# Replacements in a minibinder against a PilZ domain-containing protein

The target is a PilZ domain-containing protein from Thiotrichaceae.

Target sequence: MENEYPPRPPRKELLFYLNILDEKTHEPLGHLVNLSNEGMMIIITDKLSAFQKGQVKNVSLQLPDFDEFTKKFINLQVEIRWMKPDINPTLYRIGCYFVEINSDDLPIIKQVQDVLGF

Starting binder sequence: MRVKVVIDDEGVTVDVRPLGGPAQRAAARDVRAALERAVREEGKNTLEELQEVLKDALRASRRKRRAELAAQ

Predicted complex (target, then binder):
């Protein structure tokens, strides 16, 4: 072999899940697991110390990249209600309630539920 | 749900995992079937093609769920 052939082509990945971000910093906090009109459950892999029961956080929920969604994110204020380990021991689930929802965002939350089967 | 599609020199690998309840489990099955058919039967192997399959599968699964509810 006169040359090593080119490096293995980079693997390409399509990943689909909805991110939950810190509203101000846009730091990734976790991924949406469940969504209702009253709250959501998210899953996190690190930064558990960023969450405490009773804490109020301002977060952004990523919306699906589909035609019916004209926004990329909606901003939500949530109260952390519980934290539990996931079946996968490297993950934690966080359950939270919406403190308030803008009236324009409630239909969007319903659309996300409908699209993703919540 | 979480969808992971890996495209490399060994081929295309599809993993679809529901993260929510029964309706999402049904949607995940529909999405997995659509992606696997697109890869194996239609030869689709680009991110753009597979993203469109994912979107179409979610829409088709939603139509099916709505039709089932309307029949109740």
């Amino acid at each position: 072999m006169e040359n090593e052939y080119p490096p293995r082509p980079p693997r390409k990945e399509l990943l689909f899940y909805l991110n939950i971000l810190d509203e101000k910093t846009h730091e990734p906090l976790g991924h949406l697991v469940n969504l209702s009109n009253e709250g959501m459950m998210i899953i996190i892999t690190d930064k558990l110390s960023a969450f405490q029961k009773g804490q109020v956080k301002n977060v952004s929920l990523q919306l699906p990249d589909f035609d019916e969604f004209t926004k990329k994110f909606i901003n939500l204020q949530v109260e952390i209600r519980w934290m539990k380990p996931d079946i996968n021991p490297t993950l934690y689930r966080i359950g939270c309630y919406f403190v308030e929802i803008n009236s324009d965002d409630l239909p969007i939350i319903k659309q996300v539920q409908d699209v993703l089967g919540f | 749900m979480r969808v992971k599609v890996v495209i490399d020199d060994e081929g295309v690998t599809v993993d679809v995992r529901p993260l929510g309840g029964p309706a999402q489990r049904a949607a995940a099955r529909d999405v997995r079937a659509a992606l696997e058919r697109a890869v194996r039967e239609e030869g689709k192997n680009t991110l753009e093609e597979l993203q469109e399959v994912l979107k179409d599968a979610l829409r088709a699964s939603r139509r099916k769920r709505r039709a089932e509810l309307a029949a109740q």

All structures and effects on binding described here are computed, and none has been tested by experiment.

## Leucine 58 to methionine and arginine 66 to leucine

The first design makes two replacements in the binder's second helix, leucine 58 to methionine and arginine 66 to leucine. In terms of predicted binding, it improves on the starting design.

Leu58 lies against the target's Phe16, Phe66 and Leu116, and Met58 keeps the two phenylalanines. The binder's Arg66 and Arg62 both lose their salt bridges to the target's Asp114, while its Gln51 gains contact with the target's Leu14. Flexible methionine may fit the aromatic patch better, but neither replacement is tested alone. Both carry forward into the working design.

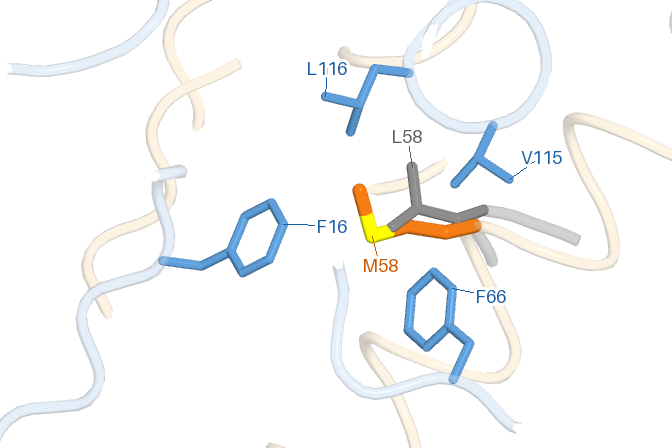
Leucine 58 to methionine near the target's Phe16, Phe66, Val115 and Leu116, with the old side chain gray, the new one orange and target residues blue. These views use one predicted model apiece and draw its polar contacts as dashes; some don't hold up in repeat predictions, and the text doesn't count them.

## Leucine 54 to threonine

On this prediction, changing the binder's leucine 54 to threonine would make binding weaker. Leu54, in the second helix, rests on the target's Phe16, and with threonine the complex has no reliable modeled arrangement. A shorter, more polar side chain probably covers the ring less well. Leucine stays.

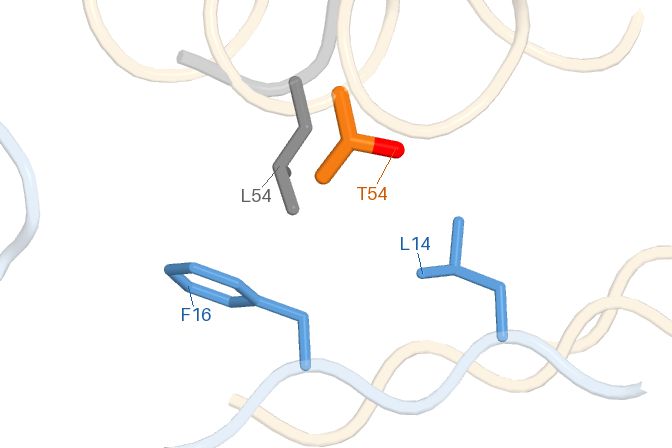
Leucine 54 to threonine, with the target's Leu14 and Phe16.

## Valine 3 to isoleucine and aspartate 9 to arginine

The design with valine 3 to isoleucine and aspartate 9 to arginine shows a computed loss in affinity. Val3, in the binder's first strand, touches the target's Phe16 and makes a backbone hydrogen bond with it. Asp9, in the following loop, forms a salt bridge with the target's Arg8.

The new design cannot be placed with confidence. Arginine facing arginine could repel, and isoleucine could crowd the paired strands, but the two effects cannot be separated. Neither replacement is kept.

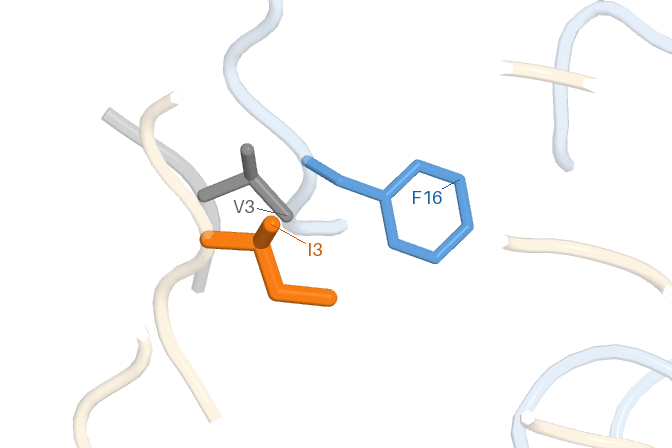
Valine 3 to isoleucine beside the target's Phe16.

## Leucine 54 to isoleucine

Changing the binder's leucine 54 to isoleucine seems to hurt predicted binding. No dependable model shows what becomes of the contact with the target's Phe16. Isoleucine is as large and hydrophobic as leucine, so shape may matter here: like threonine, it branches next to the backbone, which suits a helix less well. Leucine again stays.

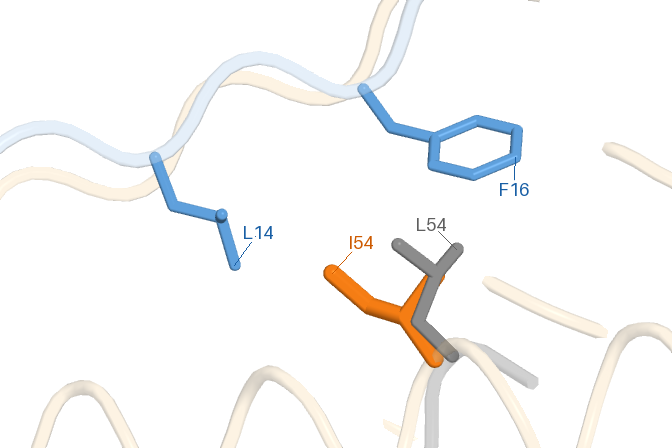
Leucine 54 to isoleucine, with the target's Leu14 and Phe16.

## Leucine 54 to phenylalanine

For modeled binding, leucine 54 to phenylalanine is a step backward from the working design, and it is dropped. An aromatic ring could in principle stack on the target's Phe16, yet the binder's position becomes uncertain. With smaller, differently branched and larger residues all faring worse, this site appears to depend on leucine's particular fit.

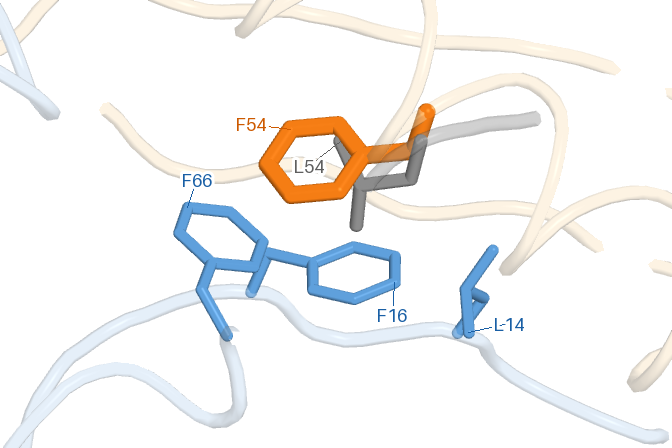
Leucine 54 to phenylalanine near the target's Leu14, Phe16 and Phe66.

## Aspartate 9 to glutamate

Replacing the binder's aspartate 9 with glutamate is predicted to leave binding about the same. Both residues lie against the target's Arg8 and form a salt bridge with it. The charge is preserved, and the loop presumably absorbs the extra length. The working design keeps aspartate.

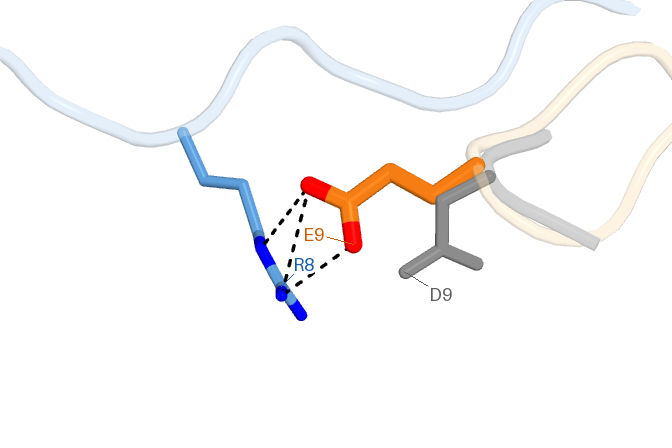
Aspartate 9 to glutamate beside the target's Arg8, with the old binder overlaid on the new pose.

## Arginine 62 to phenylalanine

Arginine 62 to phenylalanine, in the binder's second helix, brings a computed gain in affinity. Arg62 forms a salt bridge with the target's Glu68 and touches Asp114 and Val115. Phe62 gives up that bridge but contacts the target's Phe66, Glu68, Phe69, Gln111, Val115 and Leu116. Much of this surface is hydrophobic, so burying a ring is plausibly worth more than the ion pair.

The binder also shifts. Its Val3 now makes its backbone hydrogen bond with the target's Leu15 instead of Phe16, changing the register of the paired strands. Its Lys4 leaves the like-charged Arg11 of the target, and its Arg2 gains a salt bridge to the target's Asp86, though close to Arg93. These changes may contribute too. Phe62 joins the working design.

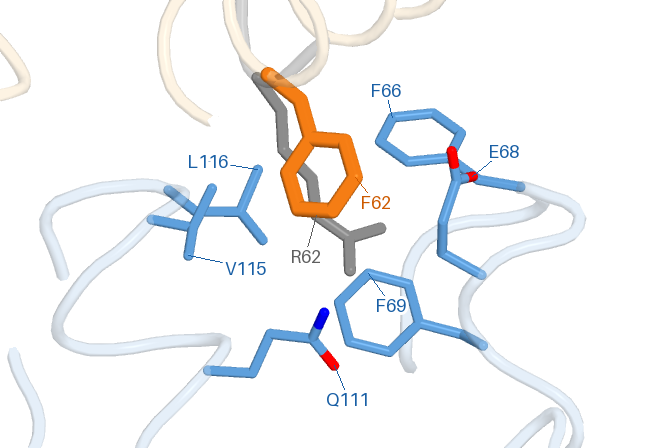
Arginine 62 to phenylalanine among the target's Phe66, Glu68, Phe69, Gln111, Val115 and Leu116, with the old binder overlaid on the new pose.

## Methionine 1 to glutamine and arginine 65 to tyrosine

Together, methionine 1 to glutamine and arginine 65 to tyrosine seem to hurt predicted binding badly. The binder's Met1 only grazes the target's Leu32 and Phe118, while Arg65, late in the second helix, rests on the target's Val115. The new design has no trustworthy placement. Position 65 is the likelier cause, given its firmer contact, but the pair does not establish that. Both replacements are discarded.

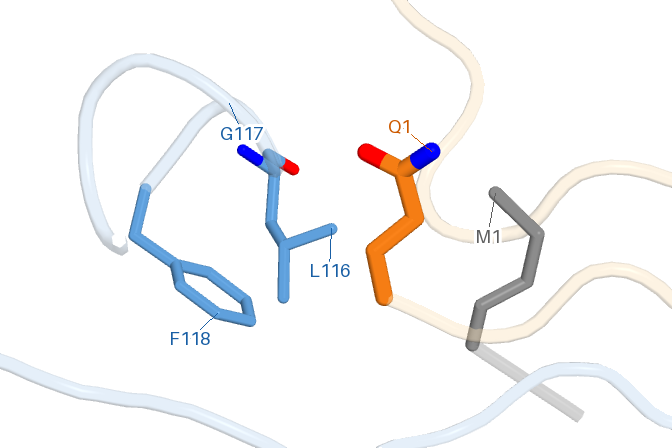
Methionine 1 to glutamine near the target's Leu116, Gly117 and Phe118.

## Leucine 47 to asparagine

In terms of expected binding, leucine 47 to asparagine is neither a gain nor a loss. Leu47, early in the binder's second helix, now only brushes the target strand from Arg11 to Leu15, so there may be little hydrophobic contact to lose. Asn47 settles against the target's Lys12.

The binder moves again, with its Val3 pairing with the target's Leu14 instead of Leu15 and its Arg2 losing the bridge to Asp86. More than one register thus seems workable. Leu47 remains in the working design.

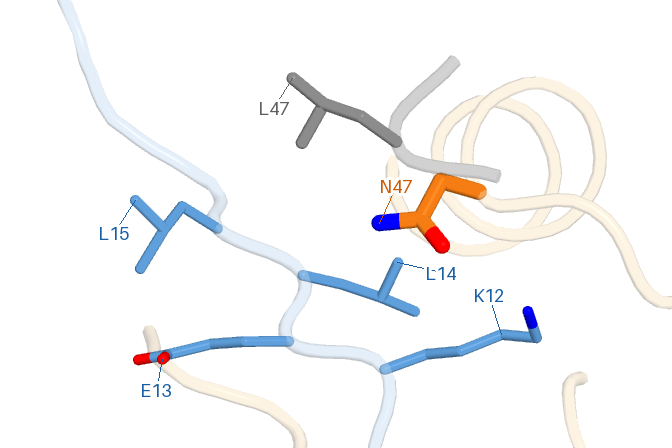
Leucine 47 to asparagine along the target's Lys12, Glu13, Leu14 and Leu15.

## Arginine 59 to tryptophan

On this prediction, arginine 59 to tryptophan would make binding much weaker. Arg59, in the binder's second helix, lies against the target's Phe66, and with tryptophan no convincing complex emerges. Arginine can bend along an aromatic ring while keeping its charge in water, whereas a broad, rigid indole may not fit beside this target loop. Arginine stays.

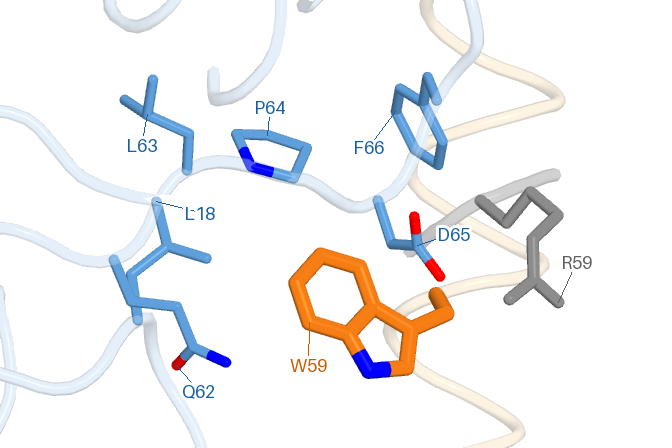
Arginine 59 to tryptophan near the target's Leu18 and its stretch from Gln62 to Phe66.

## Methionine 58 to lysine

The design with methionine 58 to lysine has a predicted loss in affinity. In the working design, the binder's Met58 now sits against the target's Tyr17 and Leu116. Lys58 touches Phe16 instead, and the binder shifts, gaining contacts with the target's Leu14 but losing the bonds from its Val3 to Leu15 and its Arg2 to Asp86. Lysine resembles methionine in length, so its charge is the likely problem on this nonpolar patch. Methionine is retained.

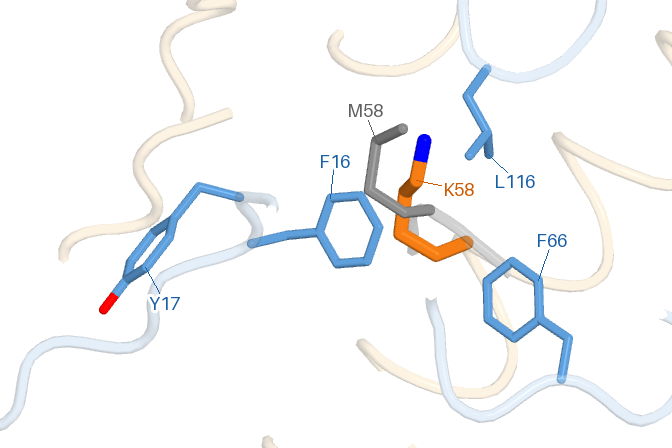
Methionine 58 to lysine, with the target's Phe16, Tyr17, Phe66 and Leu116.

## Arginine 65 to tryptophan

Changing the binder's arginine 65 to tryptophan seems to do serious harm to modeled binding, and it is not kept. Arg65 touches Val115 near the end of a target helix, while the tryptophan design cannot be positioned reliably. This single replacement shows that position 65 is sensitive on its own. Together with the earlier tyrosine design, it suggests that the site prefers a flexible, positive side chain to a ring.

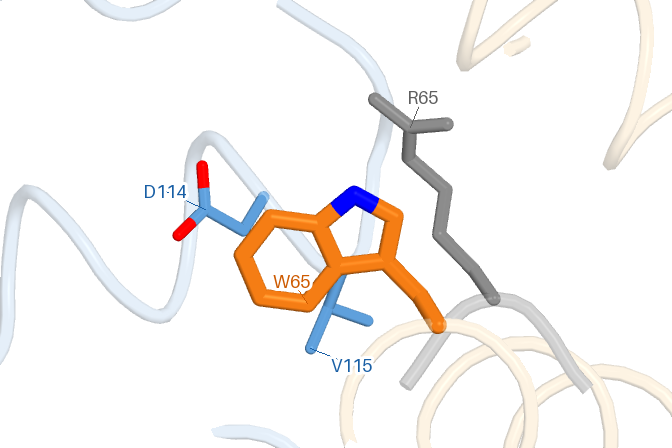
Arginine 65 to tryptophan beside the target's Asp114 and Val115.

## Valine 3 to glutamate, glutamine 24 to lysine and arginine 65 to lysine

For predicted binding, combining valine 3 to glutamate, glutamine 24 to lysine and arginine 65 to lysine is a large step backward. In the working design, the binder's Val3 pairs with the target's Leu15, its Gln24 in the first helix touches Gly117, and its Arg65 touches Val115.

The model offers no credible arrangement for the new design. A charge against Leu15 could be costly, and lysine may not reproduce the contacts of glutamine or arginine, but no single cause can be assigned. All three are set aside.

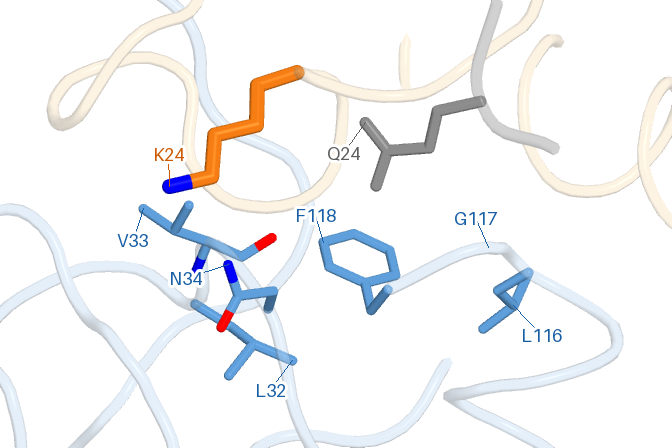
Glutamine 24 to lysine near the target's Leu32 to Asn34 and Leu116 to Phe118, with the variant overlaid on the earlier design's pose.

## Leucine 19 to glutamate

Leucine 19 to glutamate is predicted to make binding stronger. Leu19, in the loop before the binder's first helix, touches the target's Val33. Glu19 preserves that contact and adds a salt bridge to the target's Arg93 and a backbone hydrogen bond to Asn34.

Glutamate seems to suit both neighbors, offering a short carbon chain to the valine and a negative tip to the arginine. It may also ease the repulsion between that arginine and the binder's Arg2. Glu19 enters the working design.

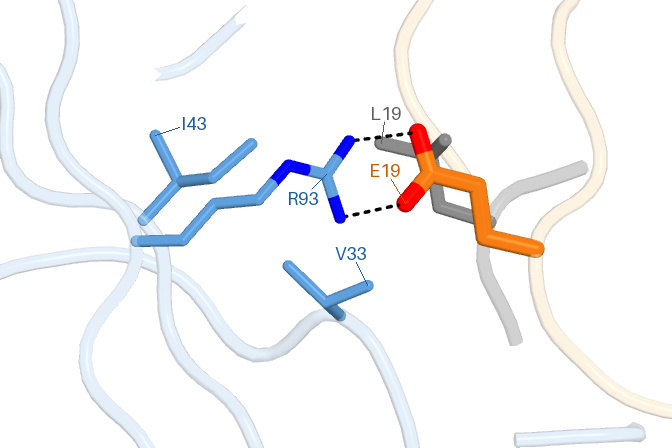
Leucine 19 to glutamate, with the target's Val33, Ile43 and Arg93.

## Valine 3 to isoleucine, aspartate 9 to glutamate and arginine 59 to threonine

The design with valine 3 to isoleucine, aspartate 9 to glutamate and arginine 59 to threonine shows a large computed loss in affinity. The binder's Val3 pairs with the target's Leu15, and its Asp9 now only skims Pro7 and Arg8. Its Arg59 lies on the target's Phe66 and forms a salt bridge with Asp65, which threonine cannot make.

The new complex is too uncertain to inspect. Glu9 was neutral by itself, although in an earlier arrangement, so suspicion falls mainly on positions 3 and 59. None of the three is kept.

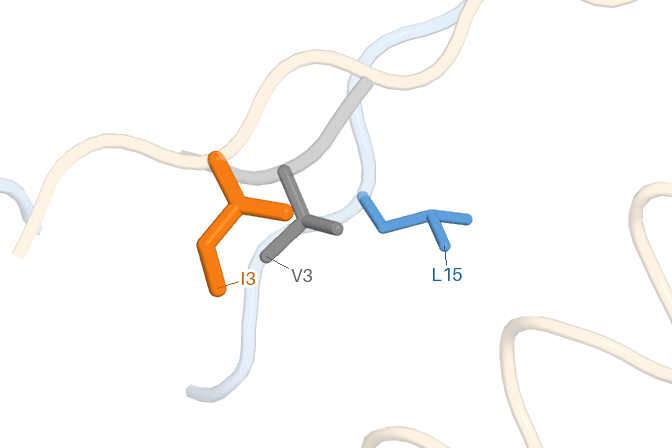
Valine 3 to isoleucine beside the target's Leu15.

## Valine 6 to alanine

The valine 6 to alanine change seems to hurt predicted binding severely. Val6, in the binder's first strand, rests on the target's Lys12, whereas Ala6 hardly reaches Arg11 or Lys12. Farther away, the binder's Glu19 loses its hydrogen bond to the target's Asn34, and contacts with the target's last three residues rearrange.

These changes alone do not clearly explain so large an effect. Valine favors strand structure more than alanine does, so it may also steady the pairing edge. It stays.

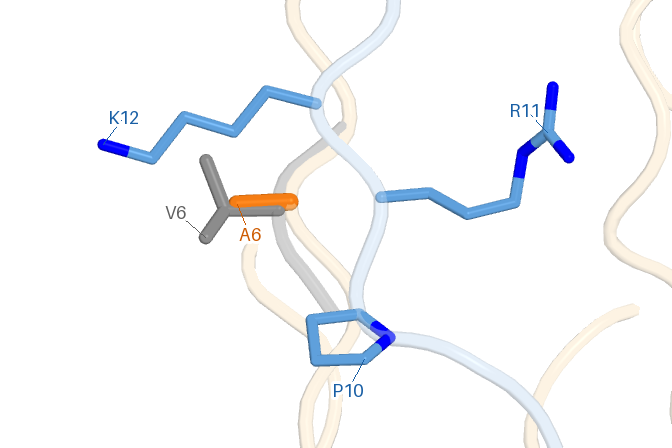
Valine 6 to alanine, with the target's Pro10, Arg11 and Lys12.

## Alanine 23 to glycine, leucine 47 to tyrosine and glutamine 51 to methionine

In terms of modeled binding, combining alanine 23 to glycine, leucine 47 to tyrosine and glutamine 51 to methionine improves on the working design.

In the binder's second helix, Leu47 touches the target's Glu13, and Tyr47 reaches Leu15 as well. Gln51 hydrogen-bonds to the backbone of the target's Phe16, while Met51 instead lies on Leu15. In the first helix, position 23 makes only glancing contact as either residue. The binder's Glu19 gains the target's Phe118 but loses Asn34, and its Gln24 forms new hydrogen bonds with the backbone of the target's Leu116 and Gly117.

Fuller burial of Leu15 is a reasonable explanation, though no replacement can be credited individually. All three carry forward.

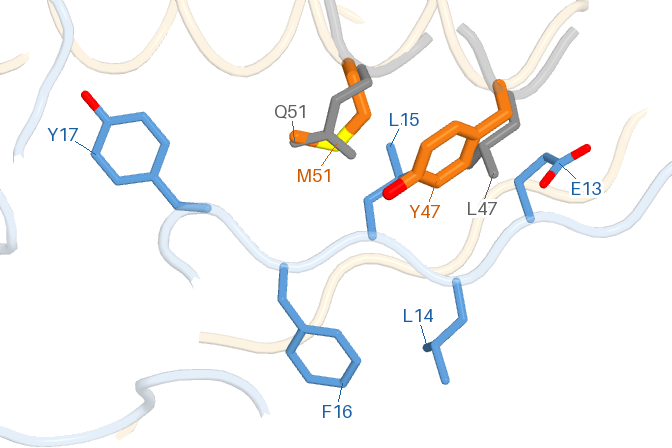
Leucine 47 to tyrosine and glutamine 51 to methionine along the target's Glu13 to Tyr17.

## Lysine 4 to tryptophan

On this prediction, lysine 4 to tryptophan would make binding far weaker. Lys4, in the binder's first strand, has only faint contact with the target's Glu13 and Leu14. Trp4 lies against the target's Arg11, with the binder in a different pose altogether. The bulky ring may be incompatible with the previous arrangement, so a lightly engaged position is not necessarily free to change. Lysine stays.

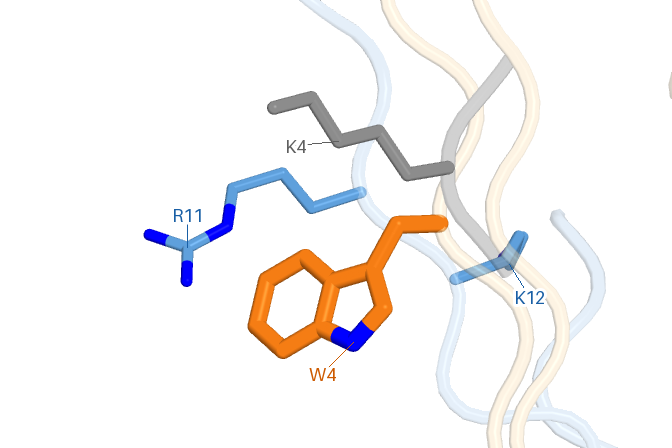
Lysine 4 to tryptophan near the target's Arg11 and Lys12, with the old binder overlaid on the new pose.

## The final design

The best design overall carries Glu19, Gly23, Tyr47, Met51, Met58, Phe62 and Leu66. It is predicted to bind far better than the starting design, and its interface is modeled with confidence.

Final binder sequence: MRVKVVIDDEGVTVDVRPEGGPGQRAAARDVRAALERAVREEGKNTYEELMEVLKDAMRASFRKRLAELAAQ

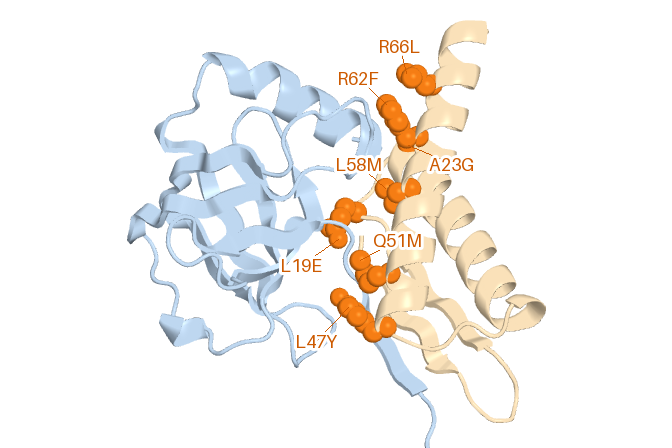
The final complex, with the target pale blue, the binder pale orange and side chains that differ from the start as orange spheres.

## What this target wants from a binder

The predictions favor a strand that pairs with the target's own, with backbone hydrogen bonds from the binder's Val3, Val5 and Ile7 to the target's Leu15, Glu13 and Arg11. Valine is preferred to alanine at position 6, and every design that replaces Val3 fares worse, though always alongside other changes.

They also favor a largely hydrophobic helix face. The binder's Tyr47, Met51 and Leu54 cover the target's Leu15, its Met58 meets Tyr17, Val115 and Leu116, and its Phe62 lies against Phe66 and Val115.

Around that core, the models favor well-placed polar groups: the binder's Glu19 by the target's Arg93, its Arg2 by Asp86 and its Arg63 by Glu68. Its Gln24 and Arg65 hydrogen-bond to backbone near the end of the target chain, and its Arg59 lies along the target's Phe66.

The predictions argue against tryptophan at binder positions 4, 59 and 65, a positive charge at 58, and threonine, isoleucine or phenylalanine in place of Leu54. They favor added bulk selectively, most clearly at position 62, where a hydrophobic surface on the target can receive it.